Biochemist: The target is a family 52 glycosyltransferase from the Vibrio harveyi group: MEKTFLFTQPISDLVTEDGKIELYKEISEKYNITVIKPHPRECTDYTKHFSCLVLDKFIPAEVLISPDDKNVHLYTLNSTSVLNLKEVNDNIQVDLLALDLHDFLTQWKTDKNLK

The starting antibody Fv is: VH: EVQLVQSGPELKKPGASVKVSCKASGYTFTDHDLNWVRQAPGQGLEWMGWIVISRDRMTYADDFKGRFVFSLDTSVSTAYLQISSLKAEDTAVYYCEREQPHINWGQGTLVTVSS VL: DIQVTQSPSSLSASVGDRVTITCITSTDVGVLLNWYQQKPGKVPKLLISGAFALRPGVPSRFSGSGSGTDFTLTISSLQPEDVATYYCLQYFDELETFGQGTKVEIK

Predicted structure:
């Protein structure tokens, strides 16, 4: 079974809570996210906003991936801790969606006409 | 308006116990987490740990495992810090701070431990 | 635990000077680092969220930059009301860590 993860980050300090949800919904739709892994420092209840599987934020990322897994794809804005998972299974795909988070969020806010 | 109102200053002798309170208002108490921060006189800020309020889950920094105990009373939207077997080195201002976003701080509670 | 080393521990500068404070983390924390100002006798105040985002009401002479392990708080033109101790805070993992603080004074 294909596993497409979105690893979220505690960015409510940088955008509003509503803005964070909107951004992650756009990402989820674009990349067909099947699993959300919340960051431990987040307070957001993603189950109120998403129909996909939402994991416990305290599950270590290393437990989610076995060495034998195929067709695993991980997305995050810029969390570099996700890159360590390639040491567990080098066949997984990892995409950092924001090369510079400041520029990314600034452009996203502009595109949404947010202040 | 989000507010965190802490209990008043405490003067204690070594070996006694103290219980500091932090009463939250202006938001749903269980929707956010709470940090405890210590500042000894003339010293820097020290993160003591945090409470995931919805789960009644406490995490302590290493230096605060033992005599420092967090607790909750959700019926009155209040968090507590209890310090047992007080030492002179526990003399400090103790702050509560709401997590996400990291904006709202209590006013601080001075605990003085003196012979 | 992620270690945070803040420098300098204190500095003294003239009104109008450019002031730079740095924090270096032992591991990559992305942009999950905040800057606080604490004036004498006061509660800490959040100045900058997520390495770069200036909080509402904070004067524009304050700015933040960096990502990964190297972070900078800059005061472009120091004012008398900026006398304070400044702290960074990383919140990348389950444990948070403050820098030890930088005391800023006027000459």
């Amino acid at each position: 079974m294909e596993k497409t993860f979105l690893f979220t980050q505690p960015i409510s300090d940088l955008v509003t809570e509503d803005g964070k949800i909107e951004l992650y919904k756009e990402i989820s739709e674009k990349y067909n996210i099947t699993v959300i892994k919340p960051h431990p420092r987040e307070c957001t209840d993603y189950t109120k906003h998403f129909s996909c599987l939402v994991l416990d934020k305290f599950i270590p990322a290393e437990v989610l991936i076995s060495p034998d897994d195929k067709n695993v794809h991980l997305y995050t804005l810029n969390s570099t801790s996700v890159l360590n998972l390639k040491e567990v299974n080098d066949n997984i795909q990892v995409d950092l969606l924001a090369l510079d988070l400041h520029d990314f969020l600034t452009q996203w806010k502009t595109d949404k006409n947010l202040k | 308006e989000v507010q965190l109102v802490q209990s008043g200053p405490e003067l204690k002798k070594p070996g006694a116990s103290v219980k500091v309170s932090c009463k939250a208002s202006g938001y749903t108490f269980t929707d956010h987490d709470l940090n405890w921060v210590r500042q000894a006189p003339g010293q820097g800020l020290e993160w003591m740990g945090w409470i995931v309020i919805s789960r009644d889950r406490m995490t302590y920094a290493d230096d605060f495992k033992g005599r420092f105990v967090f607790s909750l009373d959700t019926s009155v939207s209040t968090a507590y810090l209890q310090i047992s077997s007080l030492k002179a080195e526990d003399t400090a201002v103790y702050y509560c701070e709401r997590e996400q976003p990291h904006i709202n701080w209590g006013q601080g509670t001075l605990v003085t431990v003196s012979s | 635990d992620i270690q945070v080393t803040q420098s300098p521990s204190s500095l003294s500068a003239s009104v109008g000077d450019r002031v730079t404070i740095t924090c270096i983390t032992s591991t990559d924390v992305g942009v999950l680092l905040n800057w606080y100002q604490q004036k004498p006798g006061k509660v800490p105040k959040l100045l900058i969220s997520g390495a770069f985002a200036l909080r509402p009401g904070v004067p524009s002479r304050f700015s933040g930059s960096g990502s990964g392990t190297d972070f900078t708080l800059t005061i472009s033109s120091l004012q008398p009301e900026d006398v304070a101790t400044y702290y960074c805070l990383q919140y990348f993992d389950e444990l948070e860590t403050f820098g030890q603080g930088t005391k800023v004074e006027i000459k």

Structural biologist: Every structure and outcome here is a computed prediction, not a lab measurement.

Biochemist: Numbering each chain sequentially, with H: for heavy, L: for light and no prefix for the target, does L:F92N/L:E96L make this binder stickier?

Structural biologist: Yes, it's predicted to be stickier, and both changes stay. L:N92 keeps the backbone hydrogen bond to H39 but loses the ring's contact with S81. L:L96 still lies against R41, without the salt bridge, while H:Q100 gains hydrogen bonds to S12 and the C43 backbone. Perhaps R41 can spare one acid because H:E99 also pairs with it.

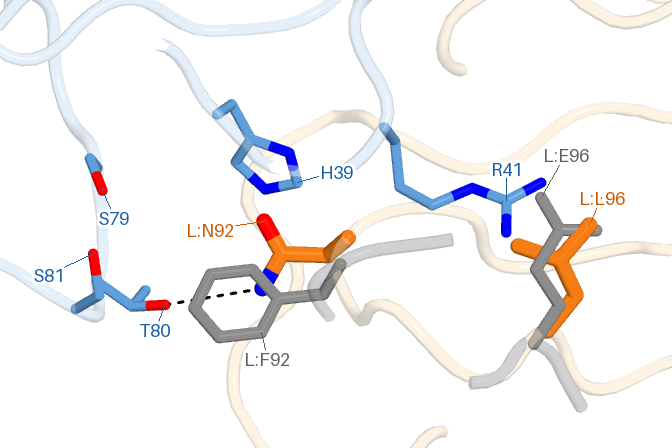
L:F92N/L:E96L near H39, R41 and S81, with old side chains gray, new ones orange and target residues blue. In every panel, a dashed line is a polar contact in that particular model; a bond that most other predictions lack is treated as absent in the text.

Biochemist: H:D31H/H:Q100N/L:L32K: good or bad for binding?

Structural biologist: Bad; predicted binding drops sharply. The shorter H:N100 trades hydrogen bonds to S12, E17 and C43 for one to R41's backbone. L:K32 still meets P10, but brings charge to a nonpolar contact. Either could hurt; H:H31 remains peripheral.

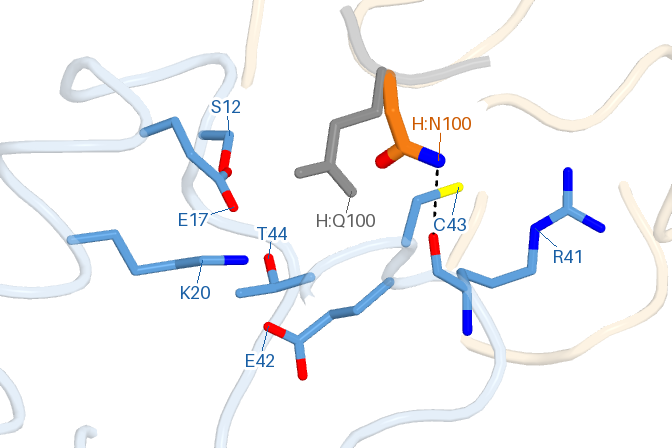
H:Q100N with S12, E17, R41 and C43.

Biochemist: How does H:V52W/H:E99Q/L:N34K compare with the best design so far?

Structural biologist: It's modelled to bind far more weakly. H:W52 reaches K57 as well as F58, and L:K34 pairs with D13. However, neutral H:Q99 gives up the R41 salt bridge, and H:R55 loses D56 and F58, possibly crowded by the tryptophan.

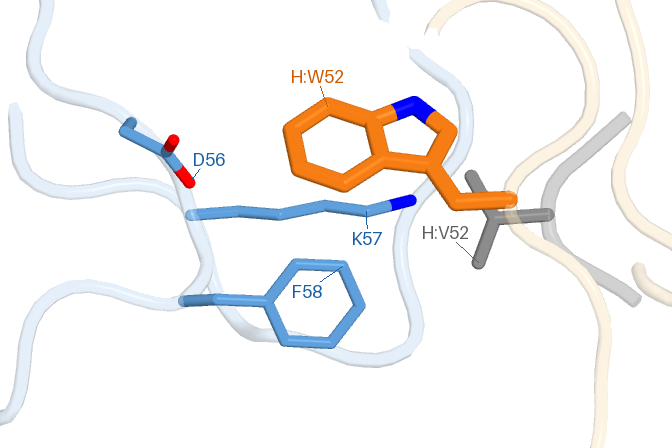
H:V52W with D56, K57 and F58.

Biochemist: Does H:R57N/L:F52Y/L:Y91F make it stickier?

Structural biologist: No, less sticky in the prediction. The exchanged rings keep their partners, L14 and H102 for L:Y52 and P10 for L:F91. H:N57 loses the arginine's contact with F58, a plausible cause, though the altered hydroxyls could also matter.

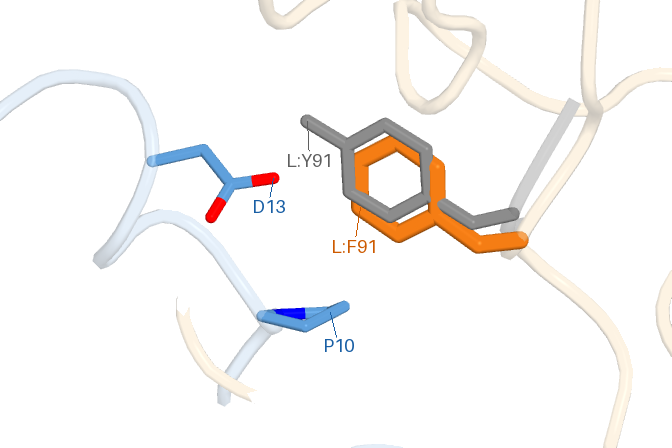
L:Y91F with P10 and D13.

Biochemist: Is H:R55Y/H:E99W/L:R55H good or bad for binding?

Structural biologist: Bad; computed affinity falls. H:Y55 rests on D56 and F58 without the arginine's salt bridge. H:W99 bonds to R41's backbone instead of pairing with its charge, and L:H55 loses the bond to D13's backbone. Those polar losses may add up.

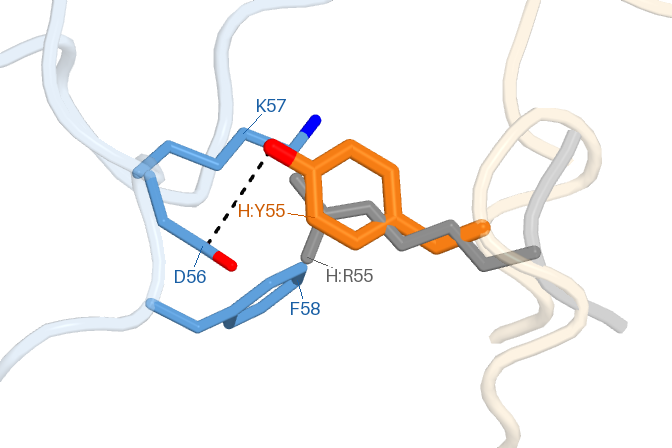
H:R55Y with D56, K57 and F58.

Biochemist: Describe how the H:V52N/H:P101N/L:F52L variant binds.

Structural biologist: Far more weakly, by prediction, and with no reliable placement from which to read new contacts. Previously H:V52 lay against F58, L:F52 covered L14 and H102, and H:P101 grazed D13. Poorer nonpolar packing or a looser loop might be responsible.

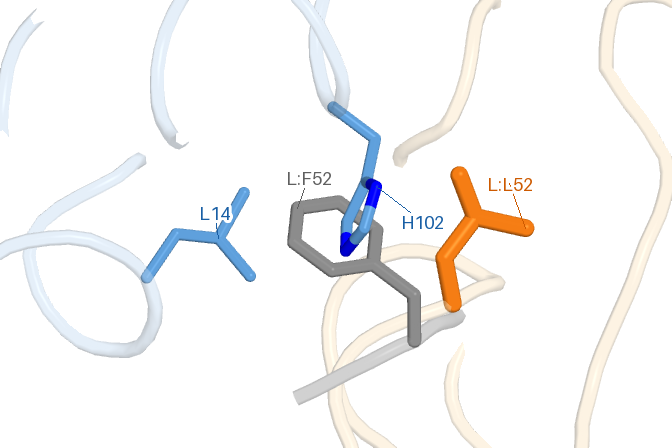
L:F52L with the target's L14 and H102.

Biochemist: Is it stickier with L:S49L/L:Y91L?

Structural biologist: No, it's expected to be much less sticky. L:L91 loses the tyrosine's contact with P10. In the framework, L:L49 puts a greasy group where serine met the charged D13, and L:R55 loses its bond there. Both look like poor chemical matches.

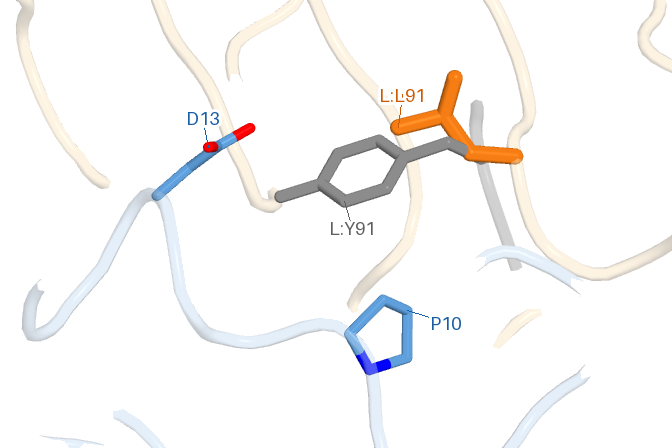
L:Y91L with P10 and D13.

Biochemist: H:D33Y/L:L32P/L:G50K: good move or bad?

Structural biologist: Bad; predicted binding falls steeply, and the binder's position is too uncertain to explain why. The changes remove the acid paired with K57, put proline where leucine met P10, and add a long cation near the nonpolar L14.

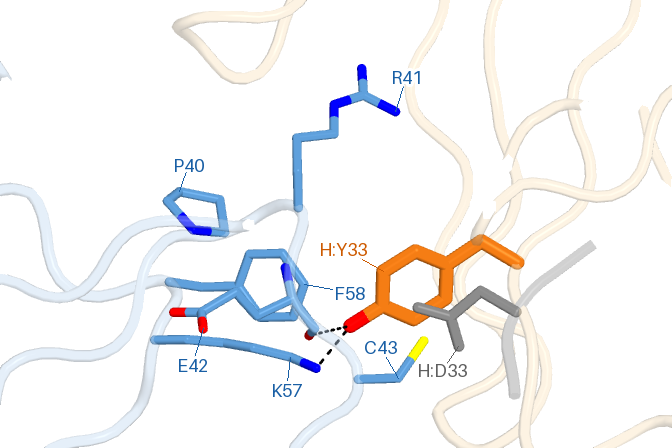
H:D33Y with R41, C43 and K57.

Biochemist: How does H:R55Y/L:G50S/L:D93Y compare with the best design so far?

Structural biologist: It's predicted to bind more tightly, so all three carry forward. Where glycine only brushed L14, L:S50 sits against it and hydrogen-bonds to D13. H:Y55 trades the D56 salt bridge for packing and keeps F58; L:Y93, like the aspartate, only skims R41. The serine is a plausible contributor, but no variant isolates it.

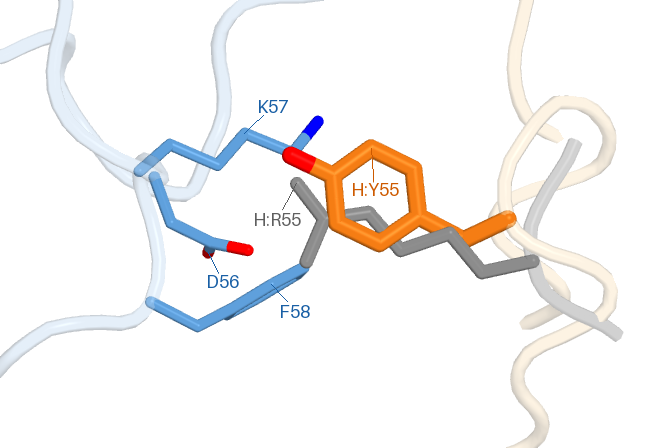
H:R55Y beside D56, K57 and F58.

Biochemist: Does H:M58L/H:I103P/L:L95V make that design stickier?

Structural biologist: Yes, stickier as modelled, and these changes stay too. Neither heavy-chain position holds the target before or after, and L:V95 only just reaches R41. H:H102 now settles against D13, perhaps because the neighbouring proline shapes its loop, but direct contacts explain little.

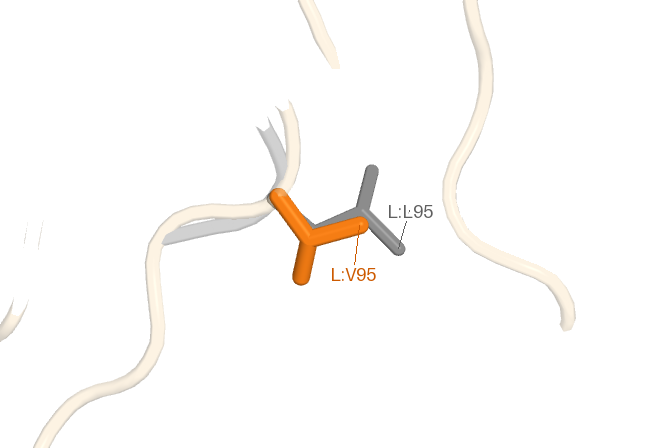
L:L95V, with no target residue near enough to draw.

Biochemist: Is H:N35S/H:H102R/L:S50N good or bad for binding?

Structural biologist: Bad; expected affinity drops a long way. L:N50 preserves the serine's contacts, but the shorter H:S35 loses the R41 hydrogen bond and H:R102 hardly meets D13. H:D33 also loses its pairing with K57. A new salt bridge from L:R55 to D13 apparently cannot compensate.

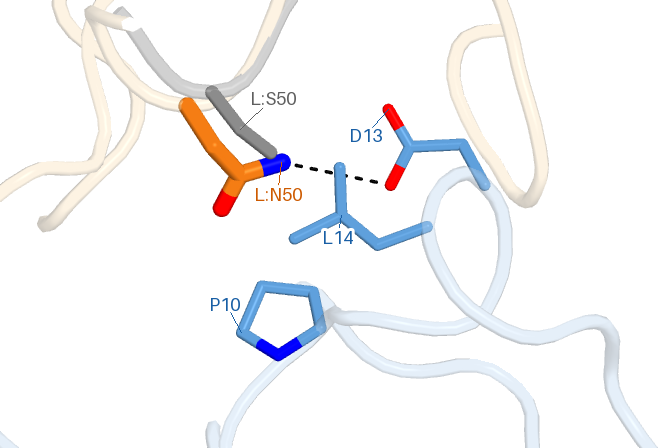
L:S50N with P10, D13 and L14.

Biochemist: Describe how H:E99N/L:S50T binds.

Structural biologist: More weakly than the best design so far, the prediction says. L:T50 keeps D13 and L14, though L:R55 loses its D13 bond. Neutral H:N99 cannot form the R41 salt bridge, and H:D33 switches from K57 to R41, suggesting that one acid cannot serve both.

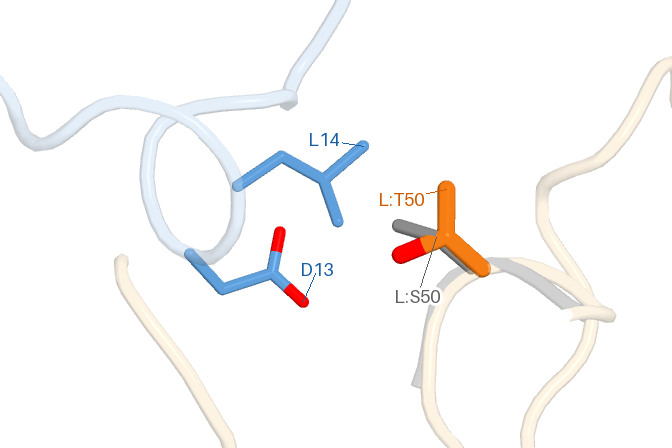
L:S50T with D13 and L14.

Biochemist: Does H:V52L/L:Y91D make it stickier?

Structural biologist: No, it's computed to be far less sticky. H:L52 still meets F58, but L:D91 abandons P10, and L:S50 and L:F52 lose their respective holds on D13 and L14. H:D33 again leaves K57 for R41. As with L:Y91L, removing the ring may unsettle this patch.

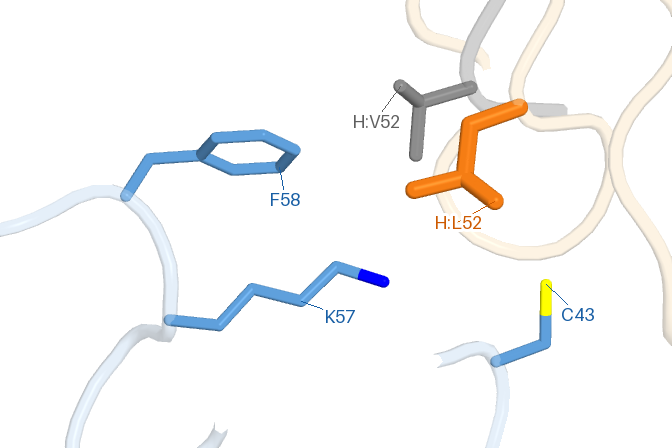
H:V52L with C43, K57 and F58.

Biochemist: H:Y55M/L:N92S: good or bad?

Structural biologist: Neither, really. Predicted binding holds steady, and the changes aren't kept. H:M55 retains F58 but not D56 or K57, while L:S92 keeps only the backbone bond to H39. The lost contacts seem dispensable.

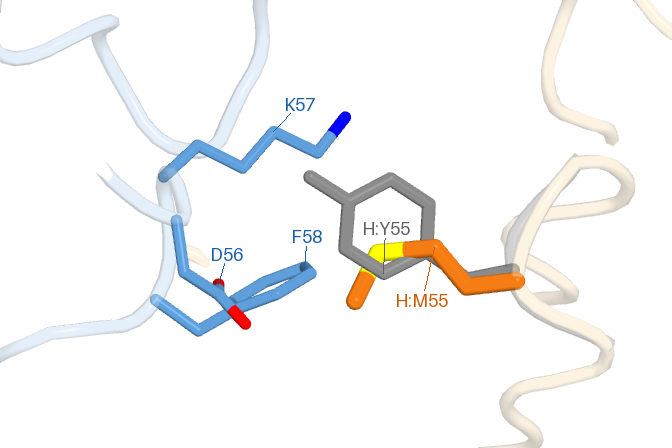
H:Y55M with D56, K57 and F58.

Biochemist: How does H:Y55E/L:L32I compare with the best design so far?

Structural biologist: It's predicted to bind much more weakly. H:E55 replaces the ring's packing with a negative charge beside D56, probably repelling it. L:I32 keeps P10 but loses H39, and the contacts from L:S50 to D13 and L:F52 to L14 go too, so the blame may be shared.

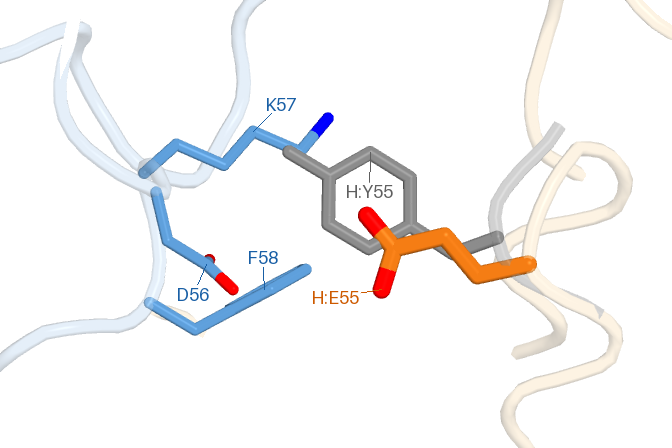
H:Y55E with D56, K57 and F58.

Biochemist: Which design comes out best overall?

Structural biologist: The one carrying H:R55Y/H:M58L/H:I103P and L:G50S/L:F92N/L:D93Y/L:L95V/L:E96L. Its interface is confidently modelled, and its predicted binding is far better than at the start: VH: EVQLVQSGPELKKPGASVKVSCKASGYTFTDHDLNWVRQAPGQGLEWMGWIVISYDRLTYADDFKGRFVFSLDTSVSTAYLQISSLKAEDTAVYYCEREQPHPNWGQGTLVTVSS VL: DIQVTQSPSSLSASVGDRVTITCITSTDVGVLLNWYQQKPGKVPKLLISSAFALRPGVPSRFSGSGSGTDFTLTISSLQPEDVATYYCLQYNYEVLTFGQGTKVEIK

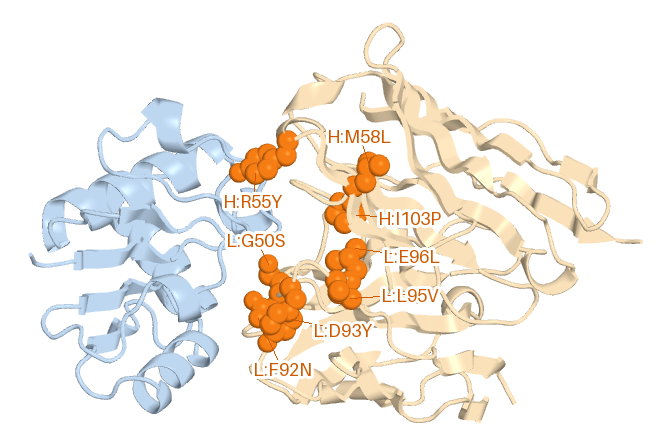
The whole final complex, target pale blue and binder pale orange, with side chains that differ from the start as orange spheres.

Biochemist: What does this target want from a binder?

Structural biologist: The changes came in groups, so individual roles are inferred. Around R41, the predictions favor an acid at H:E99 and a hydrogen-bonding amide at H:N35, with H:W50 and L:L96 alongside and H:D33 free to pair with K57. Around F58, they favor packing from H:W50, compact H:V52, long H:R57, and tyrosine or methionine at H:55.

On the light chain, they favor a ring at L:Y91 and leucine at L:L32 against P10, small hydroxyls at L:S49 and L:S50 for D13, and L:R55 for D13's backbone. Aromatic L:F52 covers L14 and H102, while L:92 holds H39 through its backbone and accepts a small polar side chain.

They argue against an acid facing D56, greasy bulk beside D13, removing the ring at P10, and neutralizing H:E99.